# Fitting a minibinder to the strands of RNase P subunit p29

An exposed strand poses an awkward chemical problem. Its backbone is polar, its side chains may be greasy or charged, and a binder that covers it has to compensate for the water it displaces. The site considered here, on RNase P/RNase MRP subunit p29 from Thermoproteus, mixes valine, leucine and tyrosine with several arginines. Facing it is a helical minibinder of 90 residues.

The target sequence, which may be one domain of the protein: MSCWDLLGRRVKAVNCSHEAEGLVVGESREALYILRGARVALVPKRLCDFIDLDRAVLIKGIYLAGYRDVRLLSDRCLSLSEKGKGG

The starting binder: SDYEGMLYLIDNAKEPEDILPDLQILYQNYVEENPKSSKELEKLYKELMKKVNKIIKESKKKSKKEVKREFKKEFIKFYNESMKAIKKNQ

Structure prediction before any mutation:
């Protein structure tokens, strides 16, 4: 079980002006790439929150910041229902 | 919206090279949405990348605030010229 891995999940960006719903197809350090139809939406992680539609979980975008592999290593054993390591 | 998102990403980048993939996504969206302008958009993108790579190479000599300001200036220029190119062909 990986902590906060949205790759390949259906998500909805909420609480921001960058509304997008679709499949997560990638990410950068600061952005989540959401495939919406044929278009890849560029969604700033820190500006938005994300509903994992498959798990019905709201994830604060600030907890997704950083490269995916670094994030997953640092959060690997933490509960998916809690924020990652304390800052 | 992609424009505003990109400005935010530039302002909040830990290192300037971290947002290069984001620029590529934005450029690809512009070309896919505006195929009649693709040659002009490619020229503008190549010019942007030349400037941004220079900013990154020289970034050690400057504060992070100065690097972000320069990066944003070049992105805004690219955006404005891209919108002109798109409008001209449609």
């Amino acid at each position: 079980m990986s902590c906060w891995d949205l790759l390949g999940r259906r998500v909805k960006a909420v609480n921001c002006s960058h509304e997008a719903e679709g499949l997560v197809v990638g990410e950068s350090r600061e952005a989540l790439y959401i495939l919406r139809g044929a278009r890849v939406a560029l969604v700033p992680k820190r500006l938005c929150d994300f509903i994992d539609l498959d798990r019905a979980v709201l994830i604060k975008g600030i907890y997704l910041a950083g490269y995916r592999d670094v994030r997953l290593l640092s959060d690997r054993c933490l509960s998916l229902s809690e924020k990652g390591k304390g800052g | 919206s992609d424009y505003e998102g990109m400005l935010y990403l530039i302002d909040n980048a830990k290192e300037p090279e971290d947002i290069l993939p984001d620029l590529q996504i934005l450029y690809q969206n512009y070309v896919e949405e505006n195929p009649k302008s693709s040659k002009e958009l490619e020229k503008l993108y190549k010019e942007l990348m030349k400037k941004v790579n220079k900013i990154i190479k020289e970034s050690k000599k400057k504060s992070k605030k100065e690097v972000k300001r320069e990066f944003k200036k070049e992105f805004i220029k690219f955006y404005n010229e891209s919108m002109k190119a798109i409008k001209k062909n449609q």

All structures and binding outcomes here are computed predictions, with nothing measured at the bench. Mutations are always in the binder, and each candidate is built from, and compared with, the best design so far.

## Where the helices meet the strands

Binder E32, on helix 2, only grazes target A38. Is E32S an upgrade over the starting design? Yes, it is a predicted upgrade. The serine also makes little contact with A38, while binder Y8 loses its packing with target R46, and binder L9 with target L42 and P44. These contacts do not explain the gain. E32S is carried forward.

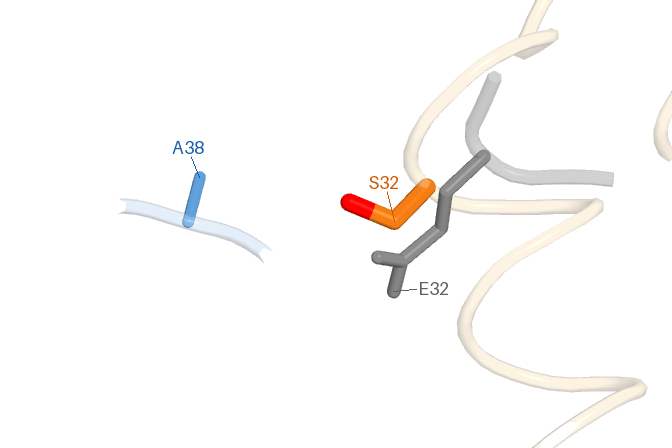
E32S beside target A38, with the old side chain in gray, the new one in orange and the target in blue. Throughout, dashed lines are the polar contacts of just the one model drawn; a bond that most other predictions lack is treated as absent in the text.

Binder G5, on helix 1, has no lasting contact with the target. How does G5S change affinity? The prediction is that it rises. The serine rests against target L42 and P44 and hydrogen-bonds to the backbone of L42. A small side chain probably fills space that glycine leaves empty, and replacing a flexible glycine may also steady the helix. G5S is kept.

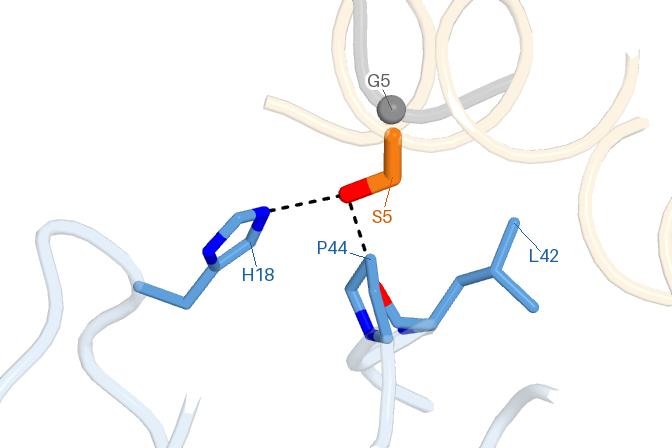
G5S with target H18, L42 and P44.

Binder I25, on helix 2, lies against target Y33, V40 and L42. Before I25V goes on the order sheet, does it hurt binding? No, it is predicted to be essentially neutral. Valine reaches the same residues, so isoleucine's extra carbon seems to add little. The best design so far keeps I25.

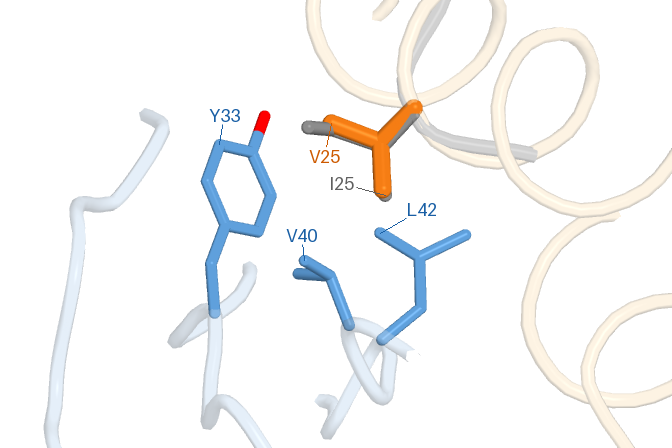
I25V with target Y33, V40 and L42.

Binder D2, on helix 1, forms a salt bridge with target R39. On helix 2, I25 covers the patch just described, while N29 touches target R39 and hydrogen-bonds to the backbone of target V40. Is D2N/I25A/N29S expected to increase affinity? Yes, a large increase is expected.

N2 trades the salt bridge for hydrogen bonds to the target backbone at V40 and L42. A25 touches only target Y33, and S29 keeps the backbone bond to V40 while also packing against that residue. Elsewhere, binder M6 meets target L42, binder K14 meets target R29, and the backbone of binder P21 bonds to target Y33, although binder E33 loses its salt bridge to R39. Smaller side chains may let helix 2 settle closer while asparagine satisfies the strand's backbone, but this candidate cannot divide the credit. All three mutations are carried forward.

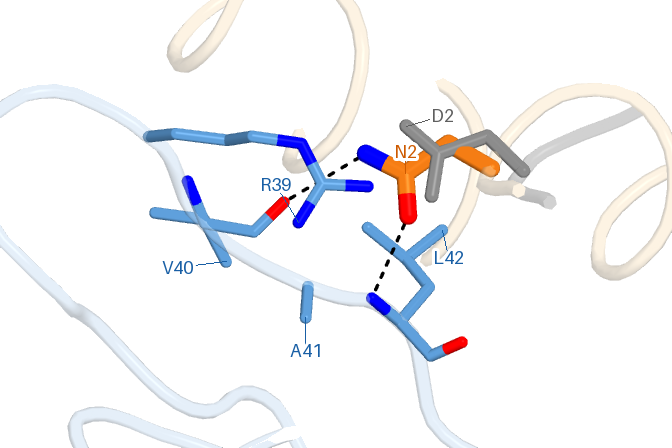
D2N with target R39, V40, A41 and L42.

## Helix 1 and the surface around target L42

Binder S5 touches target L42 and P44 and hydrogen-bonds to the L42 backbone. Does S5A leave binding unchanged? Yes, predicted binding is about the same. Alanine keeps the packing without the hydrogen bond, and binder M6 slips away from L42. This suggests that serine's advantage over glycine comes mostly from having a small side chain at all, with little owed to the hydroxyl. S5 stays.

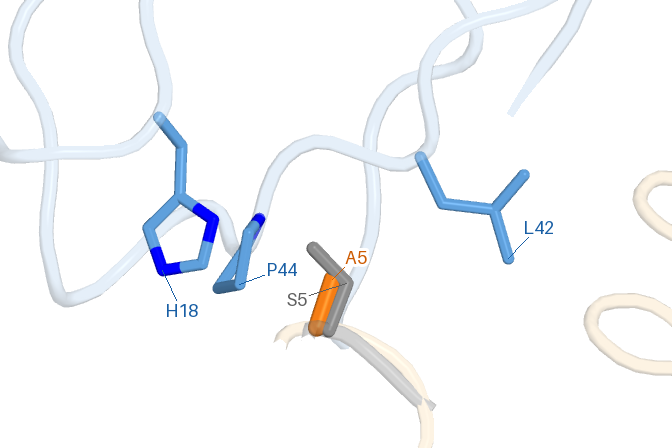
S5A with target H18, L42 and P44.

Farther along helix 1, binder Y8 leans on target P44 and L47. Is Y8F an upgrade over the best design so far? No, it is a predicted downgrade. Phenylalanine retains those contacts and adds target R46, and binder L9 now reaches P44, so the contacts offer no clear explanation. The tyrosine hydroxyl may suit a partly wet edge of the interface better than a bare ring does. Y8 is retained.

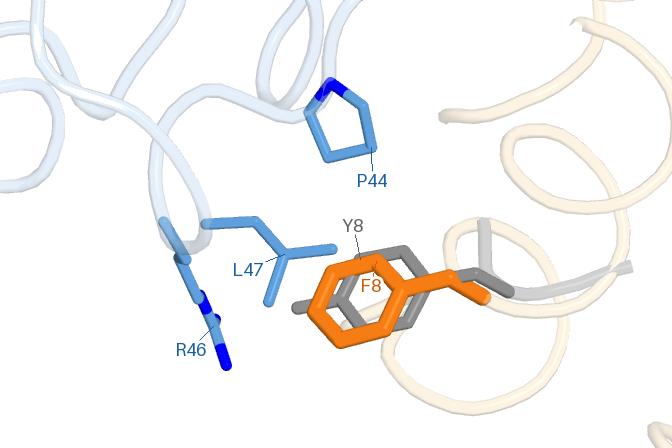
Y8F with target P44, R46 and L47.

Binder N2 bonds to the target backbone at V40 and L42. Binder K14, in a loop, lies against the similarly charged target R29, and L26 on helix 2 just brushes target L42. How does N2D/K14P/L26F change affinity? It is predicted to lower it sharply.

D2 keeps only the bond to L42, P14 touches target R29 and E30, and F26 still hardly reaches L42. Binder E33 regains its salt bridge with target R39, but binder S32 loses a backbone hydrogen bond to target A38 that it makes in the best design so far, and nearby packing thins out. Lost backbone bonds are a plausible cause, though no single mutation can be blamed. None is kept.

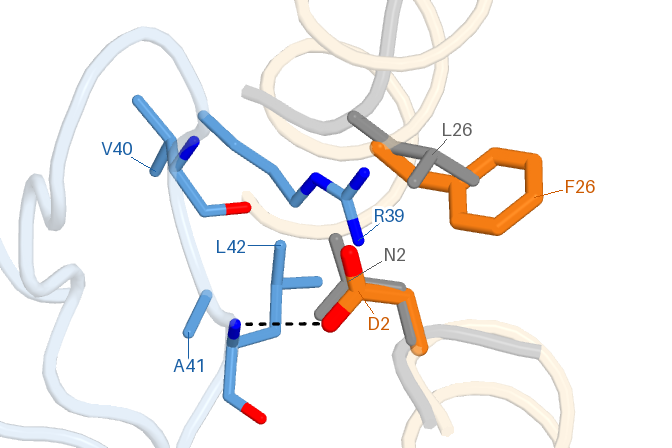
N2D and L26F with target R39, V40, A41 and L42.

The amide of binder N2 can both donate and accept hydrogen bonds, and it engages the backbone of target V40 and L42. Would ordering N2S mean hurting binding? Yes, modelled binding suffers. Serine only skims target V40, A41 and L42, and binder M6 loses its contact with L42. The side chain is still polar but probably too short to do the amide's job. N2 stays.

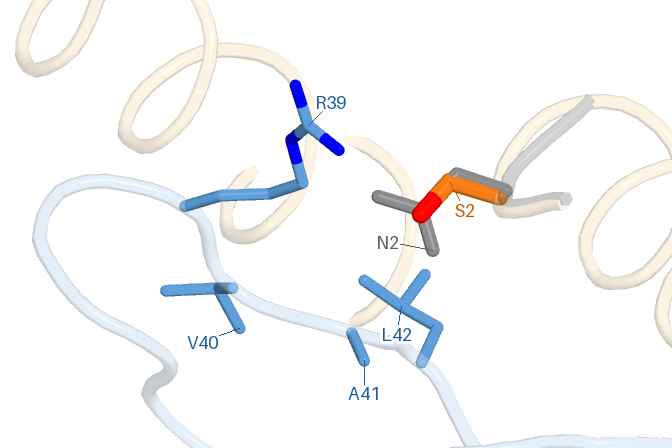
N2S with target R39, V40, A41 and L42.

Binder S5 sits against target L42 and P44, bonded to the L42 backbone. Is S5T expected to increase affinity? No, little change is expected. Threonine reproduces both the bond and the packing, so its extra methyl group appears to fit without contributing much. Serine, alanine and threonine look interchangeable here, and the design continues with serine.

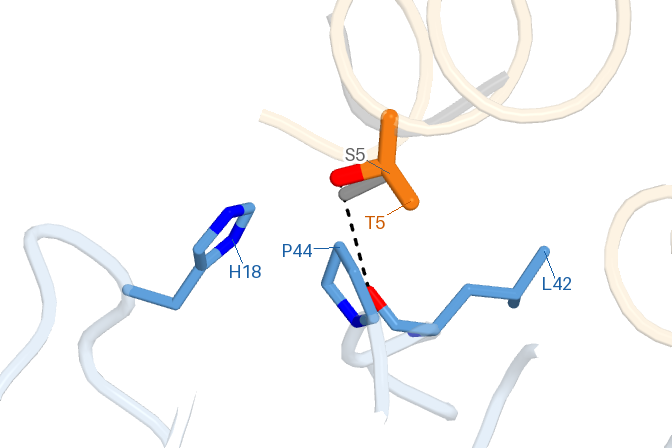
S5T with target H18, L42 and P44.

N2A puts a methyl group in place of the binder side chain that bonds to target V40 and L42. Does it leave binding unchanged? No, predicted binding falls a long way. Alanine makes no stable target contact, and binder M6 again leaves L42. A restored salt bridge between binder E33 and target R39 does not make up the difference. Together with N2S, this points to asparagine's backbone bonds as an anchor of the interface. The mutation is dropped.

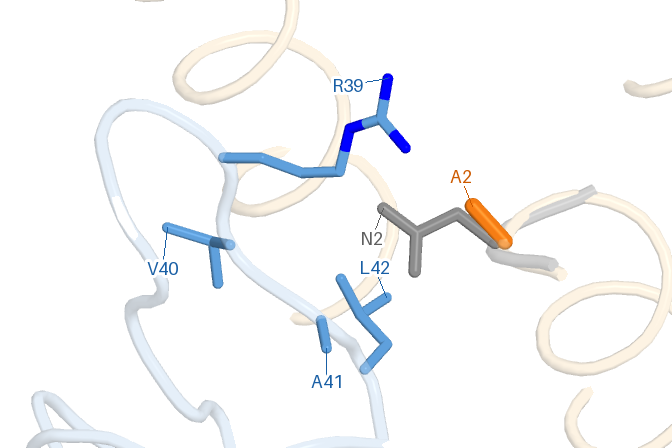
N2A with target R39, V40, A41 and L42.

## Across the face of helices 1 and 2

Binder Y8 touches target P44 and L47, binder L9 touches target E30 and A31, and binder S29 packs against target V40 and bonds to its backbone. Is Y8F/L9I/S29F an upgrade? No, it is computed to be a downgrade.

F8 adds target R46, I9 contacts target E30, L42 and P44, and F29 lies on target Y33 and V40 without the backbone bond. Binder D18 also loses its hydrogen bond to target Y67 and comes near the like charge of E30. Exchanging polar bonds for greasy contact may be a poor trade, but Y8F is already unfavorable alone, so the roles of the other mutations are uncertain. The candidate is set aside.

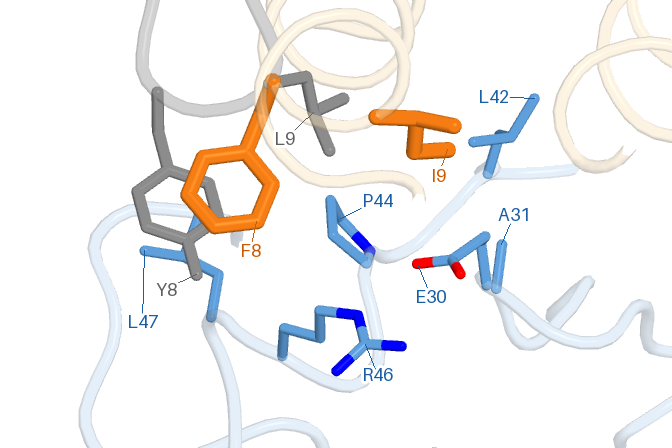
Y8F and L9I with target E30, A31, L42, P44, R46 and L47.

Binder N2 bonds to the target backbone at V40 and L42, binder S32 does so at A38, and binder A25 rests on target Y33. How does N2D/A25V/S32A change affinity? A steep drop is predicted.

D2 forms a salt bridge with target R39 and keeps the L42 bond, but gives up the one to V40. A32 has no steady partner. V25 reaches target Y33, V40 and L42, while the backbone of binder P21 loses its bond to Y33. The added packing and charge pairing apparently cannot replace the missing hydrogen bonds, though the mutations' separate effects are unknown. The best design so far stands.

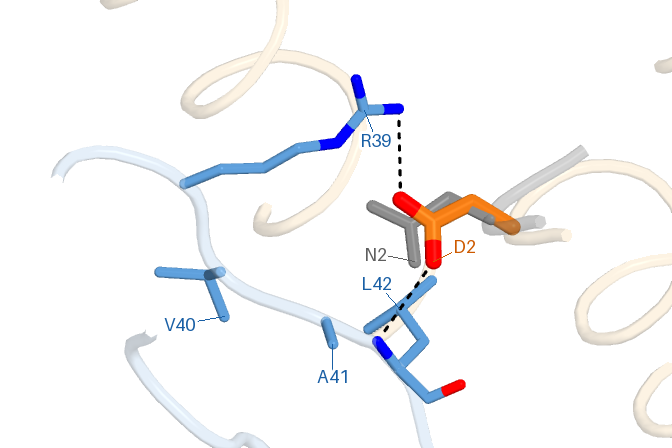
N2D with target R39, V40, A41 and L42.

Binder S5 contacts target L42 and P44, binder Y8 contacts target P44 and L47, and binder E33, on helix 2, lies against target A38 and R39. Before S5G/Y8M/E33L is ordered, does it hurt binding? Yes, predicted binding suffers badly. The candidate cannot be placed reliably on the target, so its contacts are unknown. Glycine has already fared worse than serine at position 5, and losing an aromatic ring and a charge may add to the cost. Nothing is carried forward.

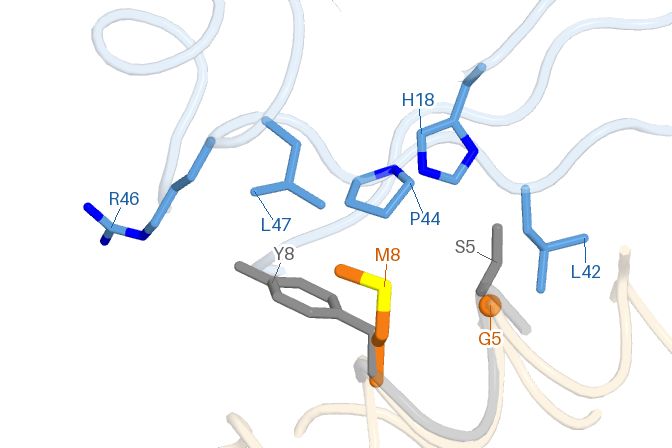
Y8M and S5G, laid onto the earlier design's pose, with target H18, L42, P44, R46 and L47.

Binder Y8 covers target P44 and L47. On helix 2, the backbones of binder P21 and D22 bond to target Y33, and the D22 side chain bonds to target S28 and Y33. Is Y8R/P21F/D22V expected to increase affinity? No, a large decrease is expected. Again, no trustworthy bound arrangement emerges. Valine cannot make aspartate's side-chain bonds, phenylalanine could crowd Y33, and arginine might be repelled by target R46, but these are only chemical inferences. The candidate is dropped.

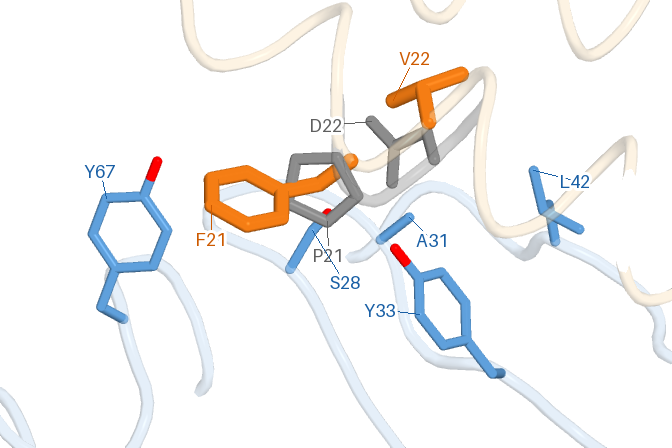
D22V and P21F, laid onto the earlier design's pose, with target S28, A31, Y33, L42 and Y67.

Binder N2 holds the backbone of target V40 and L42, binder L26 grazes L42, and binder F71, over on helix 4, makes no consistent target contact. Does N2D/L26F/F71L leave binding unchanged? No, computed binding goes far down.

D2 again pairs with target R39 and bonds to L42 but not V40. F26 remains marginal, L71 stays off the target, and binder S32 loses its bond to target A38. N2D is a recurring suspect, since a charged aspartate cannot donate a hydrogen bond as asparagine does. It is not isolated here, however, and F71L could disturb the binder's own fold. None of these mutations is kept.

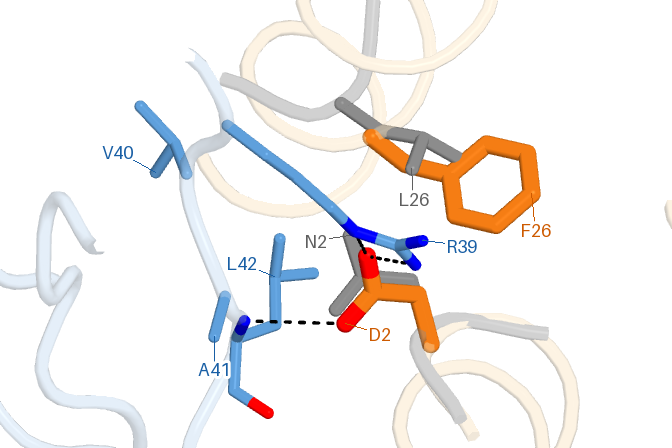
N2D and L26F beside target R39, V40, A41 and L42.

## Helix 2 beside target A38 and V40

Binder S32 hydrogen-bonds to the backbone of target A38. Is S32Q an upgrade over the best design so far? No, the prediction is a downgrade. Glutamine loses that bond and only brushes target V40, while binder S29 loses its own bond to the V40 backbone. As glutamate also fares worse than serine here, a short polar side chain seems to suit this spot better than a long one. S32 stays.

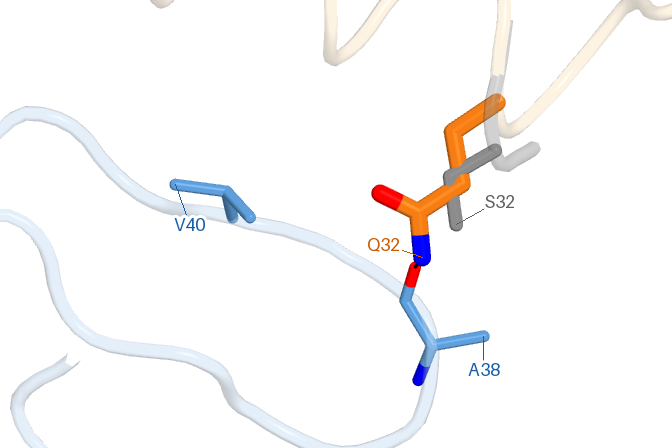
S32Q with target A38 and V40.

Binder S29 both packs against target V40 and bonds to its backbone. How does S29L change affinity? It is expected to lower it. Leucine preserves the packing, but its side chain cannot form the hydrogen bond. Contacts shift farther away too, with binder M6 leaving target L42 and binder D18 approaching the like charge of target E30. As with the phenylalanine tried here, hydrophobic bulk looks like a poor substitute for the backbone bond. S29 is retained.

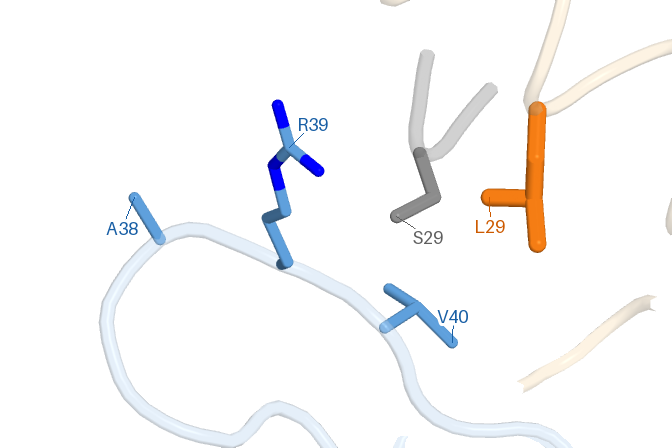
S29L with target A38, R39 and V40.

## What this target wants from a binder

The best design overall is D2N/G5S/I25A/N29S/E32S. It is predicted to bind far better than the starting binder, and its interface is modelled with confidence.

Its sequence: SNYESMLYLIDNAKEPEDILPDLQALYQSYVSENPKSSKELEKLYKELMKKVNKIIKESKKKSKKEVKREFKKEFIKFYNESMKAIKKNQ

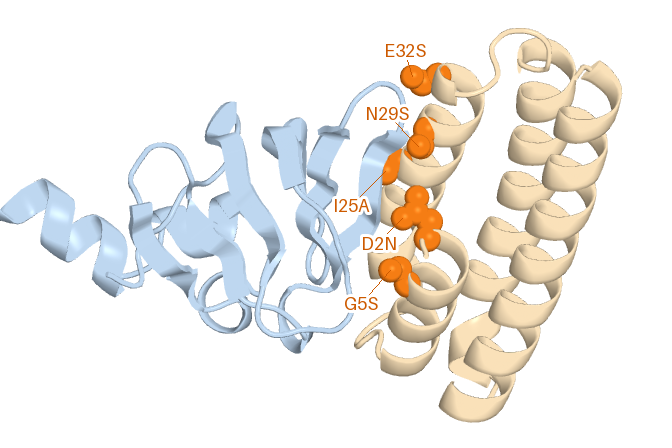
The whole final complex, with the target in pale blue, the binder in pale orange and the side chains that differ from the start as orange spheres.

The predictions favor compact, neutral, polar side chains that hydrogen-bond to the target backbone from A38 to L42. Asparagine at binder position 2 is the clearest case: serine is worse, alanine is much worse, and every combination that restores aspartate does poorly, even when it pairs with target R39. Serines at binder positions 29 and 32 continue the pattern along helix 2.

Around those bonds, the predictions favor a small side chain at binder position 5, where serine, alanine or threonine can meet target L42 and P44, and tyrosine over phenylalanine at position 8. Binder position 25 accepts isoleucine or valine about equally, and its alanine is supported only as part of a combination. The modelled interface also keeps binder D18 against target R29 and Y67, and binder P21 and D22 against target Y33, though none of these is tested alone.

The binder choices to avoid, on these predictions, are glycine at position 5, large hydrophobic residues at 29, long side chains at 32, and giving up the amide at 2 for a charge or a shorter side chain.